Q: What is the target?

A: It is the GST N-terminal domain of gedE, a glutathione S-transferase-like protein from Aspergillus terreus. The binder is a nanobody. All structures and outcomes here are computed, not measured.

Q: These are the sequences, numbered sequentially rather than by an antibody scheme.

Target: LLPIKVWGQGGPNPPRVAIILEELGLPYEFMPIQLSQVKEPEYLAINPNGRLPAIYDPNTDLTLWESGAIVEYLVERYDTAH

Starting nanobody: QVKLQESGGGLVQPGGSLRLSCASSVPVFSFGFIGWYRQAPGKQRELVAGILIDGSPTYADSVKGRFTISRDDAKNTVFLQMNSLTTEDTAVYYCNAGLQSGSALRRYWGQGTQVTVSS

Predicted structure:
Amino acid sequence: LLPIKVWGQGGPNPPRVAIILEELGLPYEFMPIQLSQVKEPEYLAINPNGRLPAIYDPNTDLTLWESGAIVEYLVERYDTAH
Amino acid sequence: QVKLQESGGGLVQPGGSLRLSCASSVPVFSFGFIGWYRQAPGKQRELVAGILIDGSPTYADSVKGRFTISRDDAKNTVFLQMNSLTTEDTAVYYCNAGLQSGSALRRYWGQGTQVTVSS
């Protein structure tokens, strides 16, 4: 599996999306971004919603945002045996 | 399947201008993002300009004031007007679009068009 890219704030508390990725045993790359940068063109090109979190899954070529939608996608896609 | 076709690249002298086009097989207003990235040899692909979901343009700092992005919804085409070109603008330019459904976005890329700025 190719690593999933995850955009979120850096900090002492792991983001909910990263916790789910670790629980599912999925490889991921954390892409720290500041809240002041979420309206910059490079991030808006990734996530037109302009908020955190977001992921890009290179295994499905999908970008997703909103943490609830991301978690649902990851569980449905990658936790199918369970 | 969404298809994006770039055109308008070529060789130009420093200070010159080029206009890139990206023709889309689906309506451009359907995209949560459509715009241009570029990749120079040995460098990472970088965003140049885009049109966001609200229709507003955005630009990388390195091209502000020199490049203008626009779209023609009737022709399903996005344009990048590039003025005051320098050798630093030499790259393959790629059209990129994201087709949005809810909180998801599937990405599509064109095959690229070469822009070479050389005296």
């Amino acid at each position: 599996l190719l690593p999933i890219k995850v955009w979120g704030q850096g900090g002492p508390n792991p983001p909910r999306v990263a916790i789910i990725l670790e629980e599912l045993g999925l490889p991921y790359e954390f892409m720290p971004i500041q809240l002041s940068q979420v309206k910059e063109p490079e991030y808006l090109a990734i996530n037109p919603n302009g908020r955190l979190p977001a992921i890009y899954d290179p295994n499905t070529d999908l970008t997703l945002w909103e943490s609830g939608a991301i978690v649902e996608y990851l569980v449905e896609r990658y936790d199918t045996a369970h | 399947q969404v298809k994006l076709q770039e055109s308008g690249g070529g060789l130009v002298q420093p200070g010159g201008s080029l206009r890139l086009s990206c023709a889309s097989s689906v309506p451009v207003f359907s995209f949560g993002f459509i715009g241009w990235y570029r990749q120079a040899p040995g460098k990472q692909r970088e965003l140049v300009a885009g049109i966001l979901i609200d229709g507003s343009p955005t630009y990388a700092d390195s091209v502000k004031g020199r490049f203008t992005i626009s779209r023609d919804d009737a022709k399903n085409t996005v344009f990048l007007q590039m003025n005051s070109l320098t050798t630093e603008d030499t790259a393959v330019y790629y059209c990129n679009a994201g087709l949005q459904s809810g909180s998801a976005l599937r990405r599509y890329w064109g095959q690229g068009t070469q822009v070479t700025v050389s005296s």

Where is the site?

A: It spans the target's helical stretch from P41 to I46, loop residue P48, and a strand from D61 to W65 with its neighbours. The binder's CDR3 runs along the strand, while CDR1, CDR2 and framework L47 meet the helix. Each trial is compared with the template, the best design so far.

Q: What does the swap S56T in CDR2 do?

A: It gives a predicted gain and becomes the template. Neither side chain contacts the target steadily, and binder I53 loses its packing on target P48, so the contacts do not explain the gain.

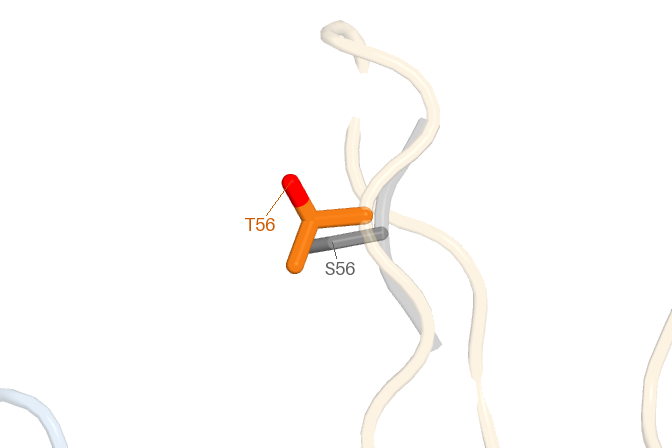
S56T, with no target residue near enough to draw; close-ups show old side chains gray, new ones orange and target residues blue. Dashes in these pictures mark polar contacts in a single prediction; only those that persist from model to model count as bonds in the text.

Q: And S103G in CDR3?

A: The modelled interface deteriorates sharply. Serine hydrogen-bonds to the backbone of target W65 and rests against W65 and E66. With glycine no reliable pose emerges, perhaps because the loop becomes too flexible.

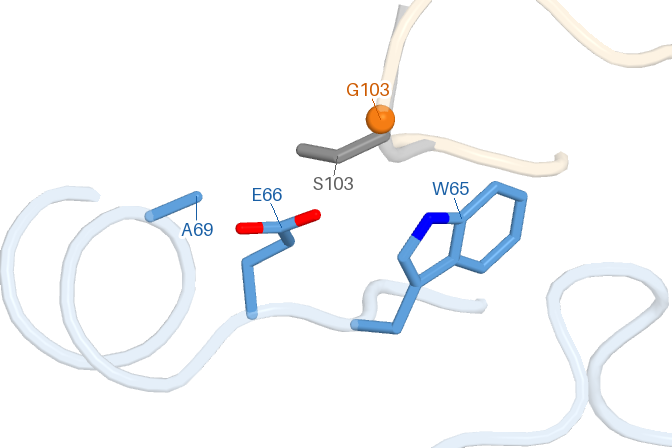
S103G beside target W65, E66 and A69.

Q: What about R106L+R107W, also in CDR3?

A: The pair scores far below the template, with no dependable placement. Binder R106 forms a salt bridge with target D61 and hydrogen-bonds to the T60 and D61 backbone; binder R107 bonds to the backbone of target A45 and I46. Hydrophobic replacements probably cannot reproduce this network, though their separate effects are unknown.

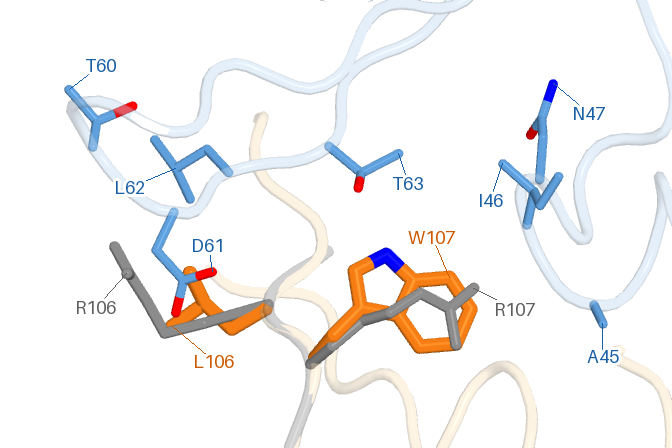
R106L+R107W laid onto the earlier pose, near target A45, I46, T60 and D61.

Q: How does A104V in CDR3 fare?

A: It is a predicted loss. Alanine only grazes the target strand, whereas valine packs against L62 and L64. Elsewhere, binder L47 gives up target P41 and A45 to binder L52, a shift that may offset the added packing.

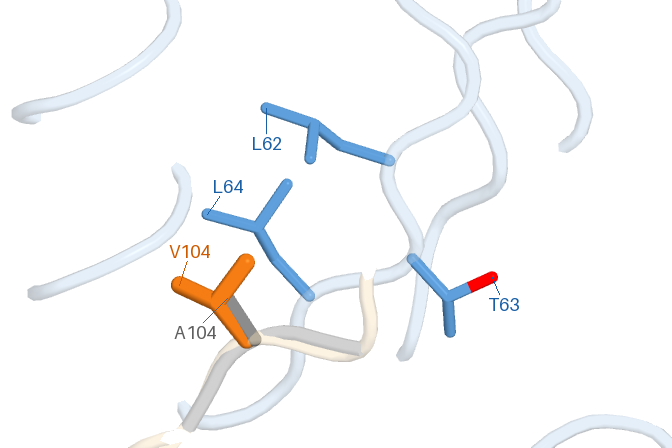
A104V beside target L62, T63 and L64.

Q: And S103P?

A: It scores about level with the template, which stays. Proline keeps a backbone hydrogen bond with target W65 and packs on L64, W65, E66 and A69. Its rigidity and packing may compensate for the missing hydroxyl.

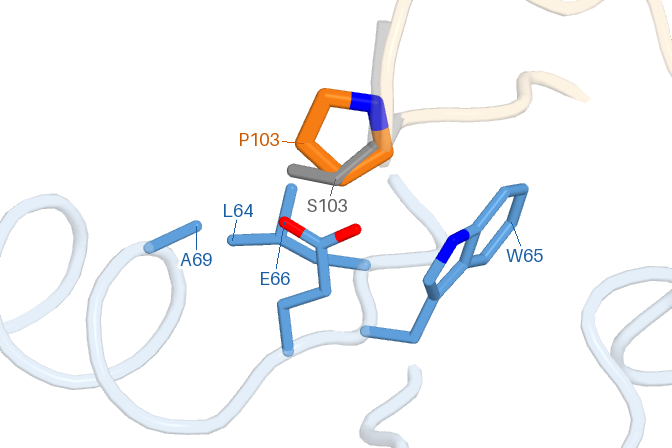
S103P among target L64, W65, E66 and A69.

Q: What comes of G32K+G102N, in CDR1 and CDR3?

A: A large predicted loss, without a convincing pose. Binder G32 skims target P48, and G102 skims target W65. Either spot may lack room for a side chain.

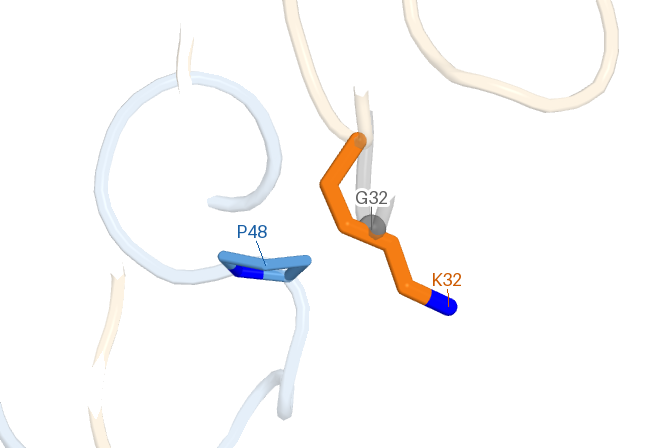
G32K near target P48.

Q: Next, T58F+Q100Y, in CDR2 and CDR3?

A: The modelled interface deteriorates badly, and the pose is uncertain. The original threonine lies against target P41 and the glutamine against target W65. Aromatic rings may crowd these contacts, but neither swap is isolated.

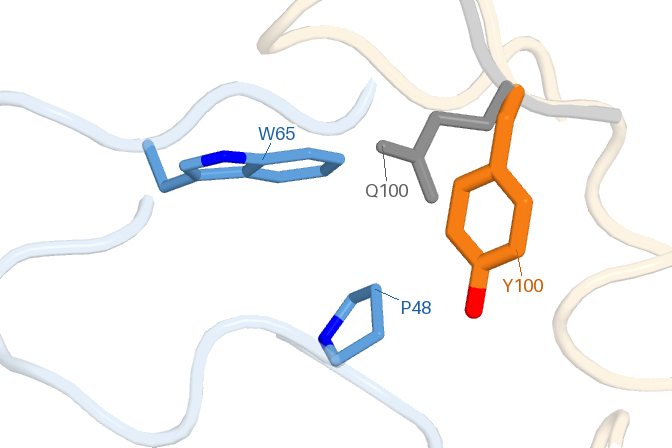
Q100Y near target P48 and W65.

Q: What about G102D+R106D?

A: This scores far below the template and yields no trustworthy pose. Aspartate at binder 106 would face target D61 with a like charge in place of a salt bridge. Replacing the glycine beside target W65 may also contribute.

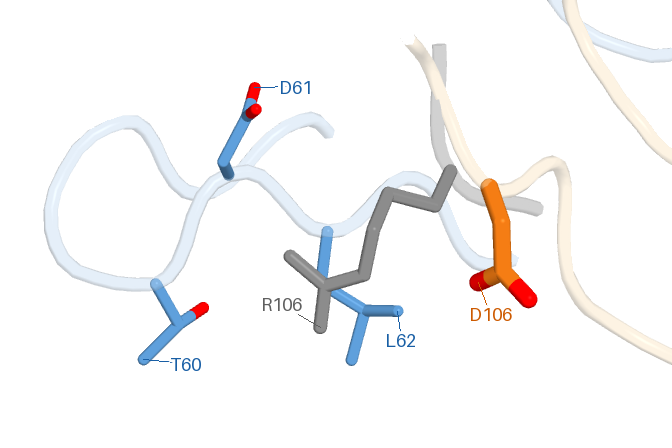
R106D beside target T60, D61 and L62.

Q: And G32Y?

A: It brings a large predicted loss. Tyrosine packs on target L44 and P48 and hydrogen-bonds to the L44 backbone. However, binder S103 loses a hydrogen bond to target W65, and binder L47 leaves target P41 and A45. The ring seems to gain its contacts by displacing the binder.

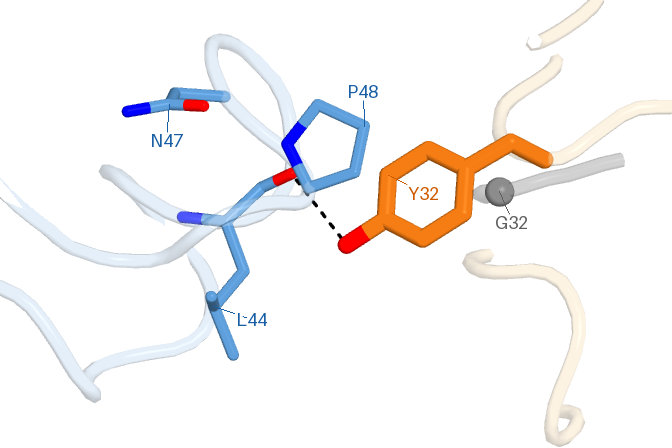
G32Y beside target L44, N47 and P48.

Q: What does R106Y do?

A: The modelled interface deteriorates severely, leaving no credible pose. Tyrosine can donate a hydrogen bond but cannot form arginine's salt bridge with target D61. That suggests the positive charge matters, consistent with the leucine and aspartate trials.

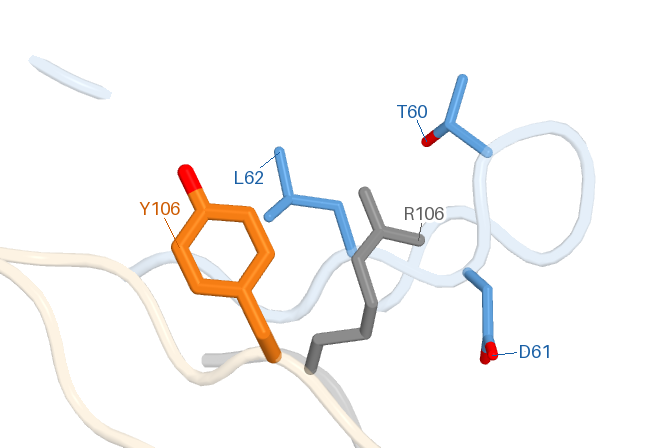
R106Y beside target T60, D61 and L62.

Q: How about T58G?

A: The modelled interface improves, and this becomes the template, keeping S56T. Threonine presses against target P41, while glycine only brushes it. Less bulk may let the helix settle more comfortably, which would also fit the phenylalanine trial.

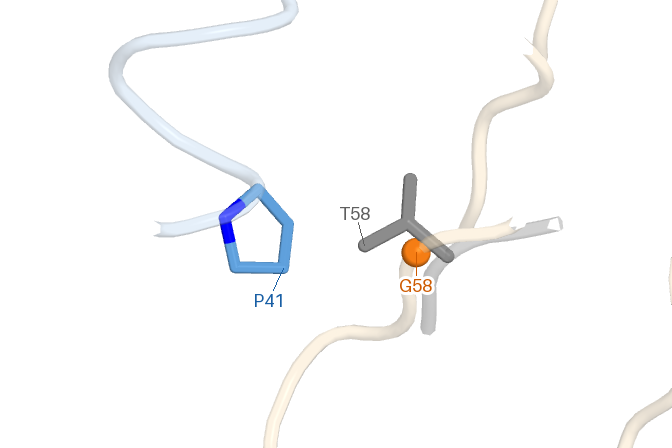
T58G beside target P41.

Q: And Q100R?

A: It scores below the template. Arginine packs on target W65 just as glutamine does, so the contacts leave the loss unexplained.

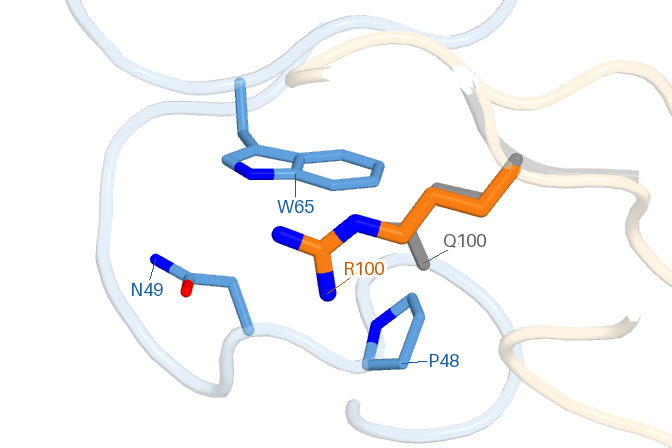
Q100R near target P48, N49 and W65.

Q: What about L105V in CDR3?

A: The predicted loss is large, with no settled pose. Leucine fits among target P48, T63 and W65 while its backbone pairs with T63. Valine is shorter and branches closer to the backbone, so it probably fills this hollow poorly.

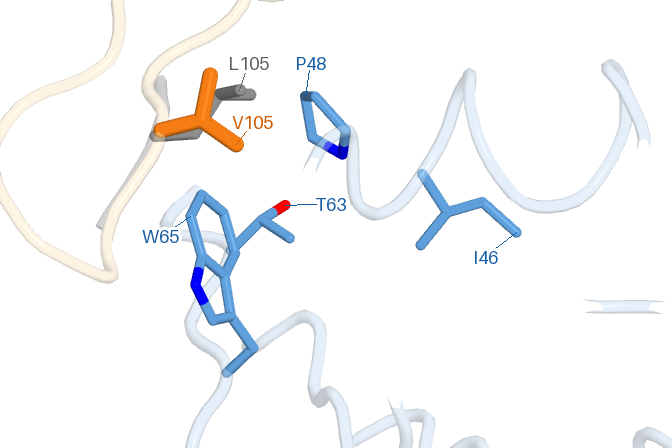
L105V among target I46, P48, T63 and W65.

Q: How does G32F do?

A: Phenylalanine scores far below the template and gives no reliable placement. Together with tyrosine, it suggests that the space by target P48 suits glycine better than a ring.

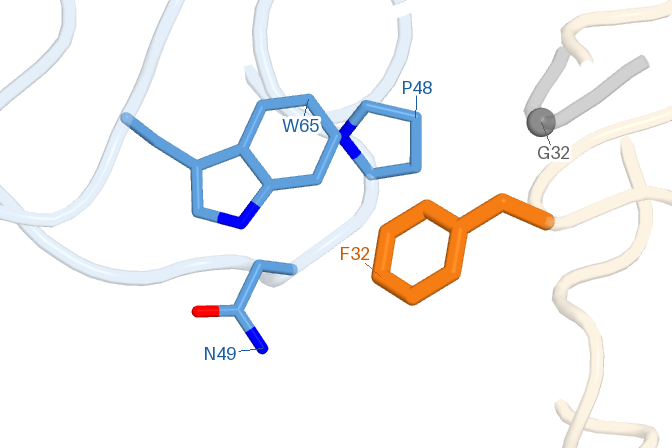
G32F near target P48, N49 and W65.

Q: And L52R+L105T, in CDR2 and CDR3?

A: The modelled interface deteriorates greatly. Leucine at binder 52 packs on target L44 and P48; arginine keeps L44 and bonds to the P48 backbone, but approaches the similarly charged target K39. Threonine at binder 105 retains target T63 and W65 but loses P48. Repulsion, poorer packing or both could be responsible.

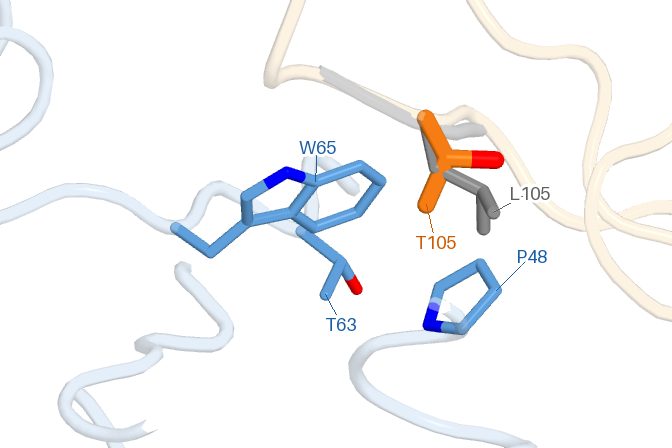
L105T among target P48, T63 and W65.

Q: What happens with L105F?

A: It produces a large predicted loss and no dependable pose. The ring may be too bulky for the hollow between target P48, T63 and W65. Since valine also fares badly, shape appears to matter beyond hydrophobicity.

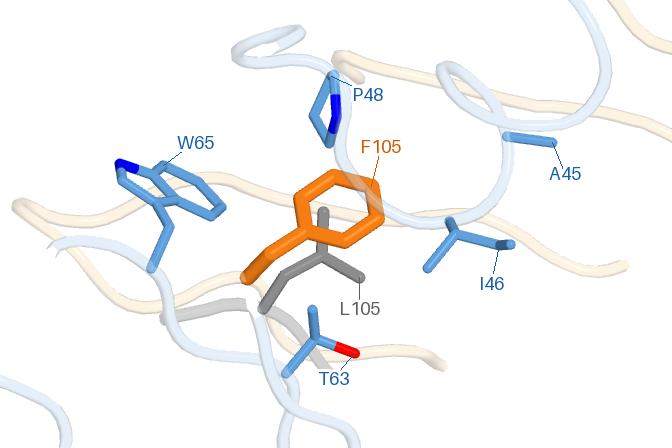
L105F among target A45, I46, P48, T63 and W65.

Q: What about S101R+A104V in CDR3?

A: The pair scores above the template and replaces it. Valine packs on target L62 and L64, which alanine only grazes, while neither residue at binder 101 makes steady contact. Binder R106 gains a salt bridge with target D61 but loses its bond to that residue's backbone. A104V alone was a predicted loss before T58G was present, so neither swap can take sole credit.

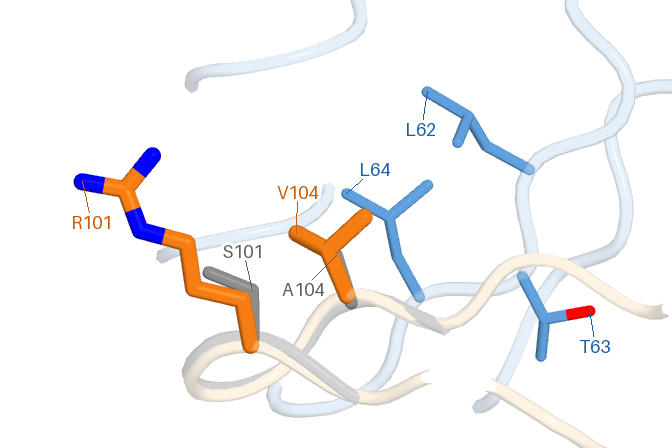
S101R+A104V, with target L62, T63 and L64 drawn.

Q: Which design is best overall?

A: The one carrying S56T+T58G+S101R+A104V. It scores far above the start, and its interface is predicted with confidence.

Final nanobody: QVKLQESGGGLVQPGGSLRLSCASSVPVFSFGFIGWYRQAPGKQRELVAGILIDGTPGYADSVKGRFTISRDDAKNTVFLQMNSLTTEDTAVYYCNAGLQRGSVLRRYWGQGTQVTVSS

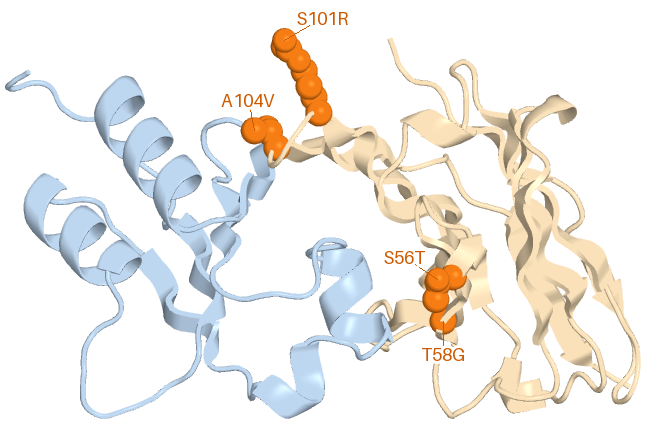
The final complex, with the target pale blue, the binder pale orange and changed side chains as orange spheres.

Q: What does this target want from a binder?

A: The predictions favor a CDR3 whose backbone pairs with target T63 and W65. Binder 105 suits leucine, rather than valine or phenylalanine, and binder 103 takes serine or proline but not glycine. Arginine is favored at binder 106, facing target D61, and glutamine over arginine at binder 100, against target W65. Binder R107 supplies hydrogen bonds to the target helix, though it is never varied alone.

On that helix, the best model uses the binder's hydrophobic F33, L47 and L52, with glycine favored at binder 58 and threonine at 56. Valine at binder 104 is favored only in the design that also has R101 and G58. The predictions argue against rings at binder 32, against like charges facing target D61 or K39, and against extra packing that disturbs existing contacts.